Q: What surface of the target does this antibody Fv cover?

A: It covers a patch of alkylmercury lyase from Promicromonosporaceae, formed by a strand, neighbouring loops and part of a helix.

Q: Here are the sequences, each chain numbered sequentially rather than by an antibody scheme.

Target: MKVELLVVDACPNEAPARDVLRRVLDRVGVNVPIATVVIADDDQAQRYGFHGSPSFHVDGQDVFPVPGARPGVACRVYPTSAGLRGVPDDEALAAAVAARAAR

Starting Fv: VH: QVQLVQSGAEVKKPGSSVKVSCKASGGTFSSSLYHWVRQAPGQGLEWMGEILPELGYTDYNQRFKGRVTITADESTSTAYMELSSLRSEDTAVYYCARPKDLIHPRVLAIWGQGTLVTVSS VL: DIVMTQTPLSLSVTPGQPASISCRSSQSLLYNDVFTELHWYLQKPGQSPQLLIYEASNRASGVPDRFSGSGSGTDFTLKISRVEAEDVGVYYCMQYVKYPFTFGQGTKLEIK

Structure prediction before any mutation:
């Protein structure tokens, strides 16, 4: 299982996103390192299927797919219990990662 | 630089509805968050709700009890706020506002000029 | 709802003198142990609100360095080191931690 955190340079949500992802991986019993990928331009965004910073990929796939979203160097928000935020809720990420792990 | 231009002032009767427009220019419309804030004469600011057109996400201040509807039209780069069942207390200036980017989606860096809605019998 | 209380509600300041505005929230404004969701706006006479300070202490683009914000948890302060005539207006604090997002009642700054 390959777990990636994809960000743009100097993303203020990188550290909070890594913290949430680490907590989620520990909770679900996935004992792997988080690979951080810095997306520098639209060509890289296209190659990685990157739809904004931060993104979470398991086995090369975004765990929160957005149909019709275009790859690009951009910021991303997630619906949460506290509204639109730069990082998803722990529970949402846990469910999304668990769904990929069961495949 | 992104600019927000709102529709003109309106005079309405109690019980009717008003729909205020907010046209965005100079930026990407669908991937931005749009907020609505109102200000009654001589009073402070009141948050009404928000929309993210890209995701179709909306959320509202429950004090309006379902009287507010926020929509967006991507083809015209325009956000709308509709307030129904108008009361005299709804007399206010209505502002649209947005963040500079989605890193701080609730930091209202860019504001429209405001739209005066007067509700009188 | 999170209640935002500003003090004073009005102040009159001689040009060149400092000013200080307090904002207190009924609940902590720390989100996710990282972000302080407290922001300051200025509404000059006849104008739309404009962003001054975001996340308690960060000046928005184009805001002079005589403006500073501080505080954490429930207690926040906006300071103007040397008030100028162009600083006249109503100052609002705002929280974005919990729906509905709420503003303080405003502090009117006037020149003496």
């Amino acid at each position: 299982m390959k777990v990636e955190l994809l960000v743009v340079d100097a993303c203020p949500n990188e550290a909070p996103a890594r913290d949430v992802l680490r907590r989620v991986l520990d909770r679900v019993g996935v004992n792997v390192p988080i690979a951080t990928v810095v997306i520098a331009d639209d060509d890289q965004a296209q190659r990685y299927g990157f739809h904004g910073s931060p993104s979470f990929h398991v086995d090369g796939q975004d765990v929160f797919p957005v149909p019709g979203a275009r790859p690009g160097v951009a910021c991303r928000v997630y619906p949460t219990s506290a509204g639109l935020r730069g990082v998803p809720d722990d529970e949402a990420l846990a469910a999304a990662v668990a769904a990929r792990a069961a495949r | 630089q992104v600019q927000l231009v709102q529709s003109g002032a309106e005079v309405k009767k109690p019980g009717s509805s008003v729909k205020v427009s907010c046209k965005a220019s100079g930026g990407t419309f669908s991937s931005s968050l749009y907020h609505w804030v109102r200000q009654a004469p001589g009073q402070g600011l009141e948050w009404m709700g928000e929309i993210l057109p890209e995701l179709g996400y909306t959320d509202y201040n429950q004090r309006f009890k379902g009287r507010v509807t926020i929509t967006a039209d991507e083809s015209t780069s325009t956000a709308y706020m509709e307030l129904s069942s108008l009361r005299s207390e709804d007399t206010a200036v209505y502002y649209c506002a947005r963040p500079k980017d989605l890193i701080h989606p609730r930091v209202l860096a860019i504001w429209g000029q405001g739209t005066l809605v007067t509700v009188s019998s | 709802d999170i209640v935002m209380t500003q003090t004073p509600l009005s102040l009159s300041v001689t040009p060149g003198q400092p000013a200080s505005i307090s904002c207190r929230s009924s609940q902590s404004l720390l989100y996710n142990d990282v972000f302080t969701e407290l922001h300051w706006y200025l509404q000059k006479p006849g104008q739309s609100p404009q962003l001054l300070i975001y996340e308690a202490s960060n000046r928005a683009s184009g805001v002079p360095d005589r403006f500073s914000g501080s505080g954490s948890g429930t207690d926040f302060t906006l300071k103007i080191s040397r008030v100028e005539a162009e600083d006249v207006g109503v100052y609002y604090c705002m929280q974005y931690v919990k729906y509905p997002f709420t503003f303080g009642q405003g502090t009117k700054l006037e020149i003496k």

How are designs compared?

A: Each is set against the baseline, the best design so far. All structures and shifts in binding are computed predictions, with no measurement to confirm them.

Q: What happens with light Y31A and F35A?

A: The design scores below the baseline. In CDR-L1, light Tyr31 lies against target Arg85 and light Phe35 against target Pro16. With both rings cut to methyl groups, the Fv cannot be placed reliably. Lost aromatic packing is a likely cause, though the edits cannot be separated.

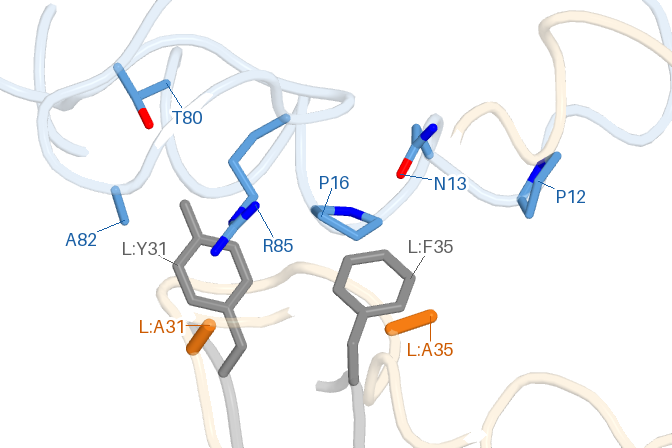
Light Y31A and F35A near target Pro16 and Arg85, with old side chains gray, new ones orange and target residues blue. Dashes in these pictures mark polar contacts in a single prediction; the description keeps to bonds found in a majority of the models.

Q: What about heavy I103R?

A: The modelled interface improves greatly, and this becomes the baseline. Heavy Arg103, in CDR-H3, touches target Pro12 and Cys75 just as isoleucine does, so the contacts do not explain the gain. Its long stem may preserve the packing while its positive tip suits nearby target Asp9.

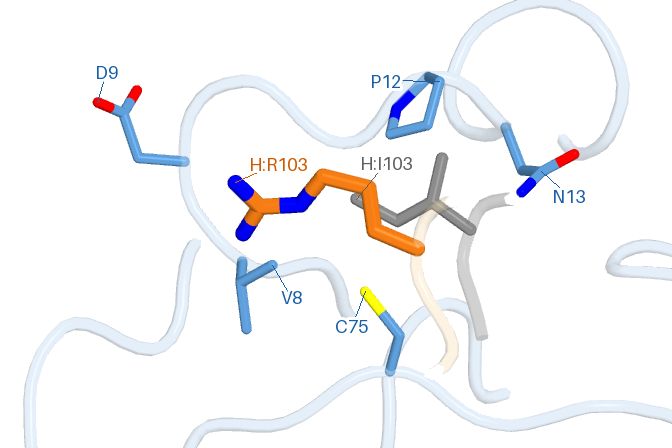
Heavy I103R beside target Asp9, Pro12 and Cys75.

Q: And light V97L?

A: It scores about level with the baseline and is not kept. Light Val97, in CDR-L3, hydrogen bonds through its backbone to target Arg85. Leucine only grazes target Ala82, and light Phe35 leaves target Pro16, apparently at little cost.

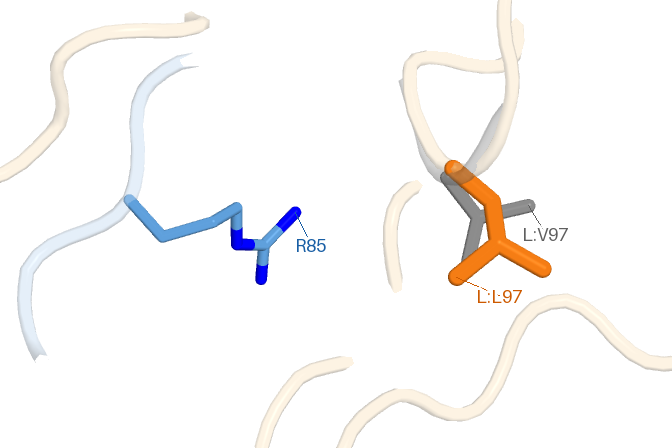
Light V97L beside target Arg85.

Q: How does heavy L55T with light Y31G fare?

A: It scores far below the baseline. Heavy Leu55, in CDR-H2, covers target Val66 and Pro79, while light Tyr31 meets target Ala82 and Arg85. The edited Fv has no dependable placement. Small, polar threonine and glycine probably leave too little nonpolar surface, but either could dominate the loss.

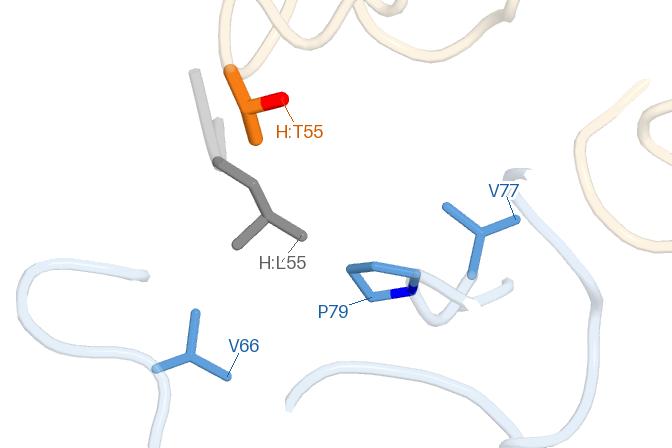
Heavy L55T near target Val66, Val77 and Pro79.

Q: What comes of heavy L52I with light V97K?

A: The modelled interface deteriorates sharply. In the baseline, heavy Leu52 of CDR-H2 rests on target Val77 and Leu84, and the light Val97 backbone bonds to target Arg85. Afterwards the binding arrangement is uncertain. Lysine might repel that arginine, or isoleucine might fit poorly.

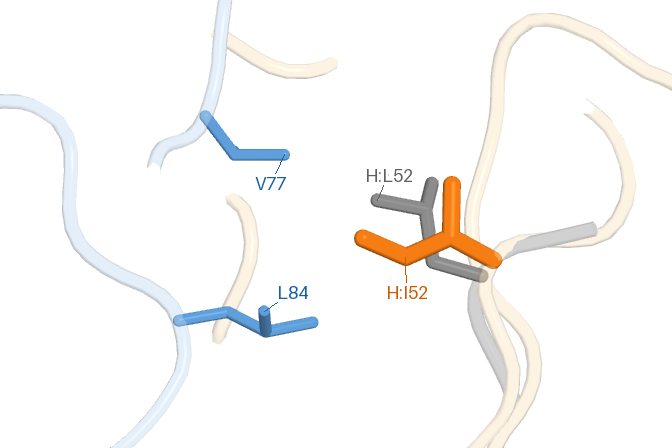
Heavy L52I near target Val77 and Leu84.

Q: And heavy L52I alone?

A: This also scores far below the baseline, so the lysine is not needed for a large loss. Leucine's packing against target Val77 and Leu84 again gives way to an uncertain placement. Isoleucine is the same size but branches closer to the backbone, which suggests a problem of shape.

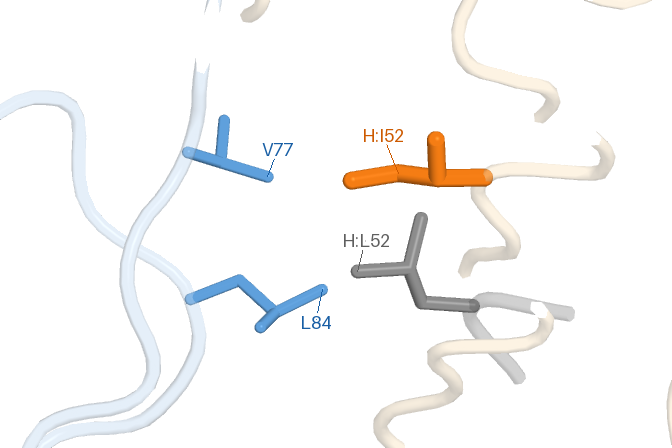
Heavy L52I with target Val77 and Leu84.

Q: What do heavy L33I and L52Y do together?

A: The design scores far above the baseline, and both edits carry forward. Heavy Ile33, in CDR-H1, keeps leucine's contact with target Leu84 and adds target Val77. Heavy Tyr52 touches both, as leucine there does. The pair may fit this hydrophobic patch more snugly, but neither edit can take sole credit.

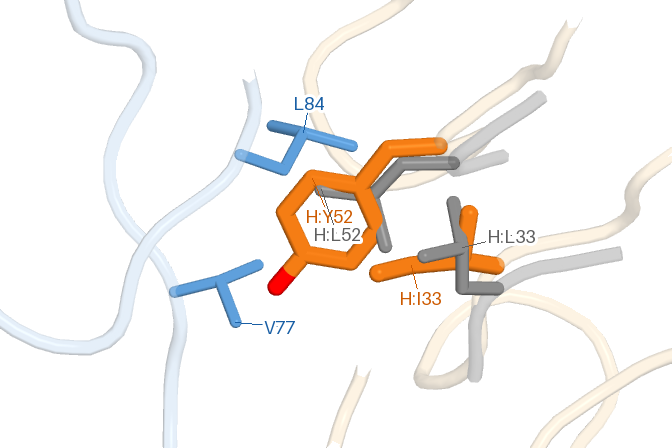
Heavy L33I and L52Y around target Val77 and Leu84.

Q: How about heavy Y57G with light V34L?

A: The modelled interface deteriorates badly. Heavy Tyr57, in CDR-H2, lies over target Pro79 and Leu84, whereas glycine makes no lasting contact. Heavy Leu55 also loses target Val66 and Pro79, and light Phe35 loses target Pro12. Light Leu34 keeps valine's contact with target Pro16, so the missing ring is the likelier cause, though it is not isolated.

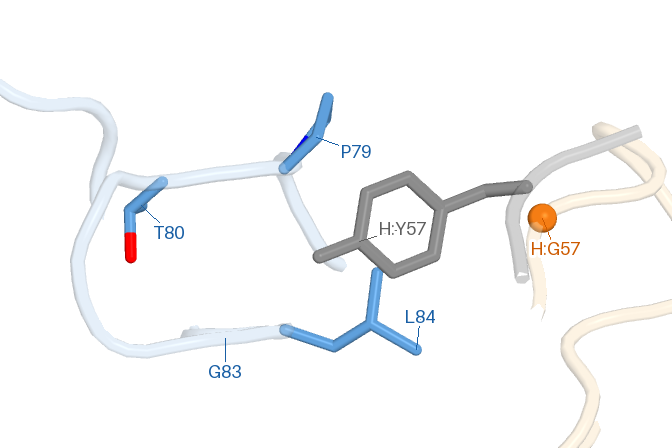
Heavy Y57G near target Pro79 and Leu84.

Q: What does heavy P105L do?

A: It scores far below the baseline. Heavy Pro105, in CDR-H3, touches target Val77. Leucine reaches target Leu84 and Arg85 as well, but heavy Leu102 loses target Arg76. Proline restricts the backbone and may hold the loop in a shape worth more than the added contacts.

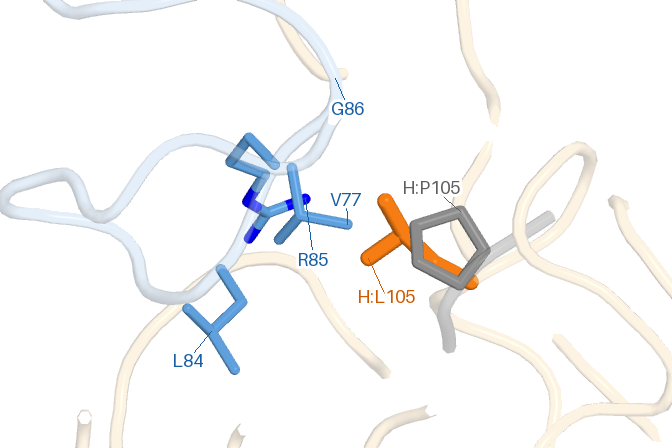
Heavy P105L beside target Val77, Leu84 and Arg85.

Q: And heavy Y52L with heavy G56D?

A: The modelled interface is about as good as before, and the baseline stays. Heavy Leu52 keeps target Leu84 but loses target Val77, while heavy position 56 has no persistent contact as either residue. Tyrosine thus seems dispensable with heavy Ile33 present, unless the aspartate offsets its loss.

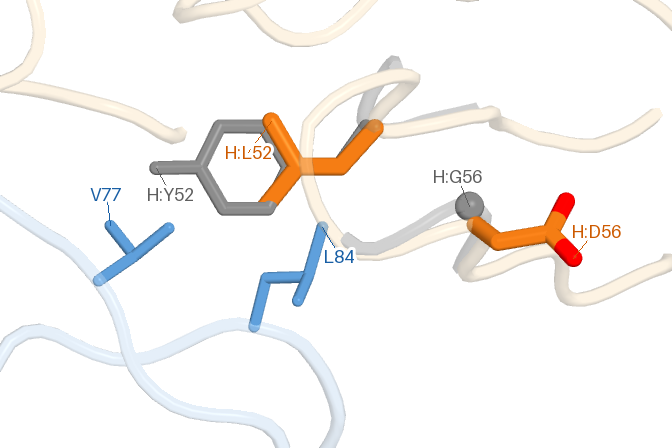
Heavy Y52L and G56D with target Val77 and Leu84.

Q: What follows from heavy R103M with light V34W?

A: The design scores about the same and is set aside. Methionine retains the packing against target Pro12 and Cys75 but lacks the hydrogen bond that heavy Arg103 makes to the target Ala10 backbone in this baseline. Light Trp34 extends beyond target Pro16 to Ala15 and Asp19, hydrogen bonding to the latter. A loss and a gain may cancel.

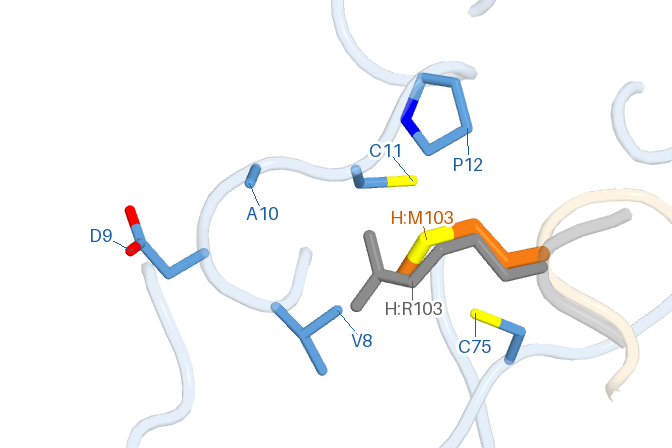
Heavy R103M near target Ala10, Pro12 and Cys75.

Q: How do light Y31W and N32W fare?

A: Together they score below the baseline. Light Trp31 keeps target Arg85 and adds target Ala82. Light Asn32 only brushes target Pro16, while tryptophan there spreads over target Pro16, Val20, Arg23 and Val87. The wider contact does not explain the decline; perhaps the bulky rings strain CDR-L1.

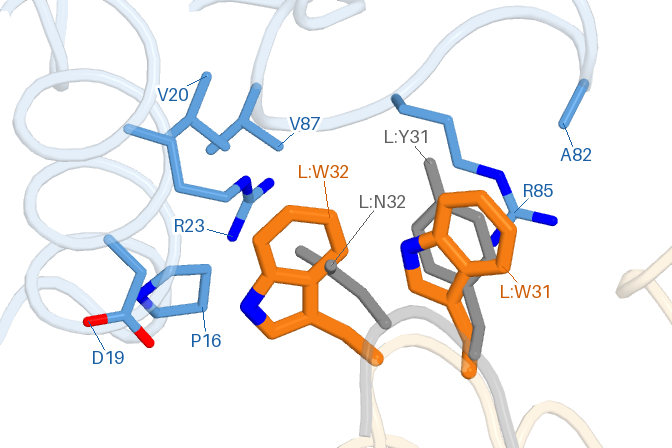
Light Y31W and N32W near target Pro16, Val20, Arg23 and Arg85.

Q: What does light V97L do on the current baseline?

A: It leaves the modelled interface essentially unchanged and is not adopted. Valine and leucine both hydrogen bond to target Arg85 through the backbone, which may be why the side chain matters little.

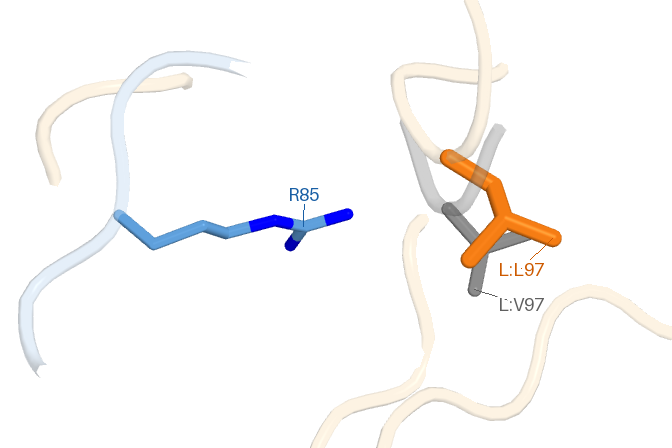
Light V97L with target Arg85.

Q: What about heavy R103H with light V34L?

A: That design scores far below the baseline. Histidine still meets target Pro12 and Cys75 but loses the bond to target Ala10. Light Leu34 stays on target Pro16, while heavy Leu102 loses target Arg76 and light Phe35 loses target Pro12. A short, mostly neutral ring may replace arginine poorly, although light V34L, present in another large loss, could share the blame.

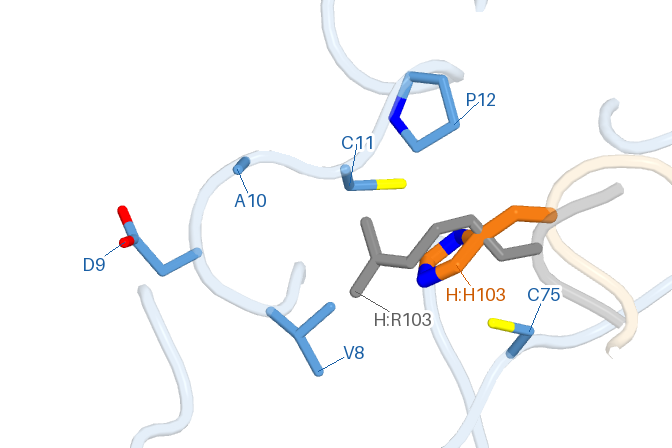
Heavy R103H near target Ala10, Pro12 and Cys75.

Q: And heavy R103E with light Y31E?

A: The modelled interface deteriorates. Heavy Glu103 keeps target Pro12 and Cys75, loses the bond to target Ala10, and may be repelled by target Asp9. Light Glu31 adds a salt bridge to tyrosine's partner, target Arg85, but light Glu37 loses its own bridge there, so the pairing merely moves.

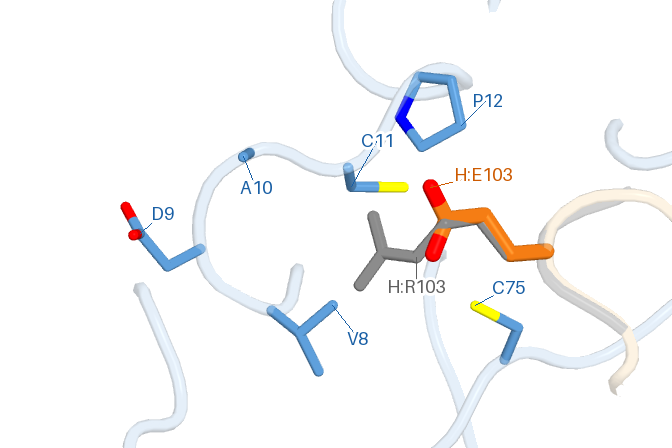
Heavy R103E near target Asp9, Ala10, Pro12 and Cys75.

Q: What happens with light Y96G and V97L?

A: The design scores above the baseline and replaces it. Light position 96 only skims target Arg85 before and after, and light Leu97 keeps the backbone bond to it. Nearby, light Tyr99 gains a hydrogen bond to the target Leu84 backbone. Since V97L alone changes little, glycine probably lets CDR-L3 settle differently, perhaps with help from the leucine.

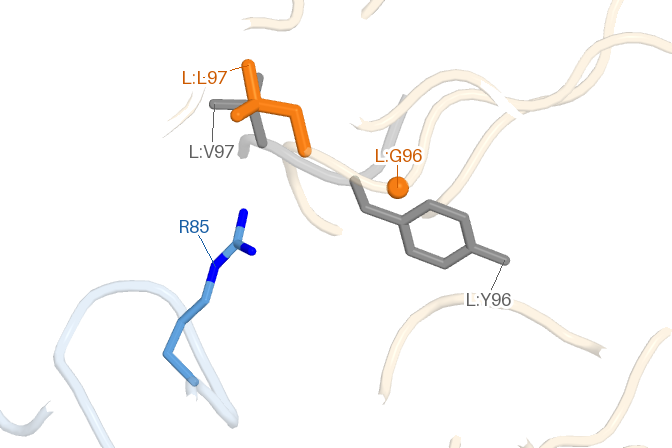
Light Y96G and V97L beside target Arg85.

Q: How does light N32M with light Y99F compare?

A: The modelled interface deteriorates. Light Met32 lies against target Pro16 and Val87, where asparagine makes scant contact. Light Phe99 stays on target Gly83 but, lacking the hydroxyl, loses the bond to target Leu84. That is a plausible cause, though added bulk at light position 32 may also hurt.

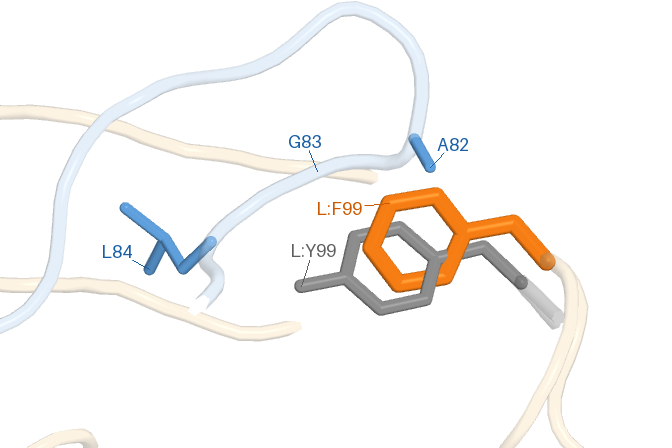
Light Y99F near target Ala82, Gly83 and Leu84.

Q: What about heavy Y52L with heavy L102Q?

A: It scores below the baseline. Heavy Leu52 again keeps target Leu84 and loses target Val77. Heavy Gln102, in CDR-H3, touches target Cys75, Arg76 and Val77 just as leucine does. Since Y52L is tolerated in another pairing, the polar amide may be the poorer fit, but this design does not isolate it.

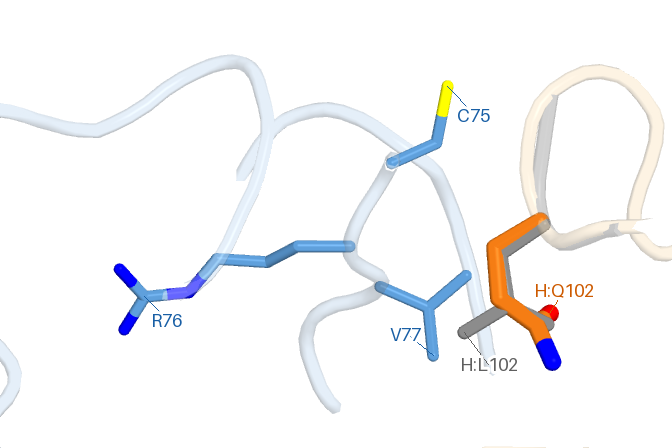
Heavy L102Q along target Cys75, Arg76 and Val77.

Q: Which design ranks highest overall?

A: The one carrying heavy L33I, L52Y and I103R with light Y96G and V97L. It scores far above the start, and its interface is predicted with confidence.

Its sequence: VH: QVQLVQSGAEVKKPGSSVKVSCKASGGTFSSSIYHWVRQAPGQGLEWMGEIYPELGYTDYNQRFKGRVTITADESTSTAYMELSSLRSEDTAVYYCARPKDLRHPRVLAIWGQGTLVTVSS VL: DIVMTQTPLSLSVTPGQPASISCRSSQSLLYNDVFTELHWYLQKPGQSPQLLIYEASNRASGVPDRFSGSGSGTDFTLKISRVEAEDVGVYYCMQGLKYPFTFGQGTKLEIK

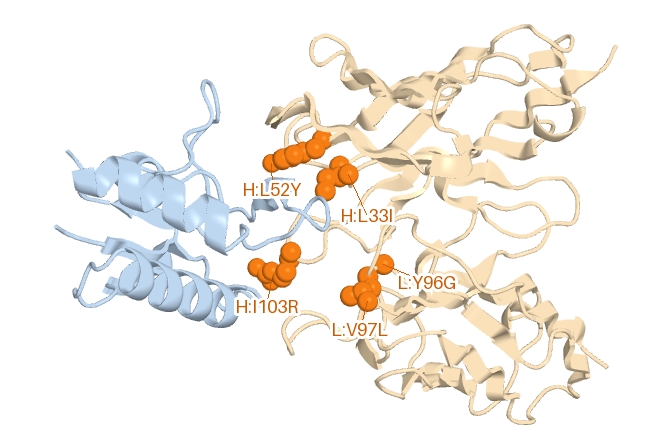
The whole final complex, with the target pale blue, the binder pale orange and side chains that differ from the start as orange spheres.

Q: What does this target want from a binder?

A: The predictions favor well-shaped hydrophobic cover over target Val77, Pro79 and Leu84, supplied by heavy Ile33, Tyr52, Leu55, Tyr57, Leu102 and Pro105. Beside target Pro12 and Cys75 they favor arginine at heavy position 103, the clearest gain from a single edit.

Around target Arg85, the favored arrangement has the ring of light Tyr31, a salt bridge from light Glu37 and a backbone bond from light Leu97, with glycine at light position 96. Light Tyr99 and heavy Arg106 hydrogen bond to the backbone of that target loop, while nonpolar light Val34 and Phe35 cover the region of target Pro12 and Pro16.

The predictions argue against isoleucine at heavy position 52 and leucine at heavy position 105. Less certainly, because the edits come in pairs, they disfavor stripping the rings that lie firmly against the target, making its hydrophobic cover polar, and enlarging light position 32. They appear to reward fit and loop shape more than added contact.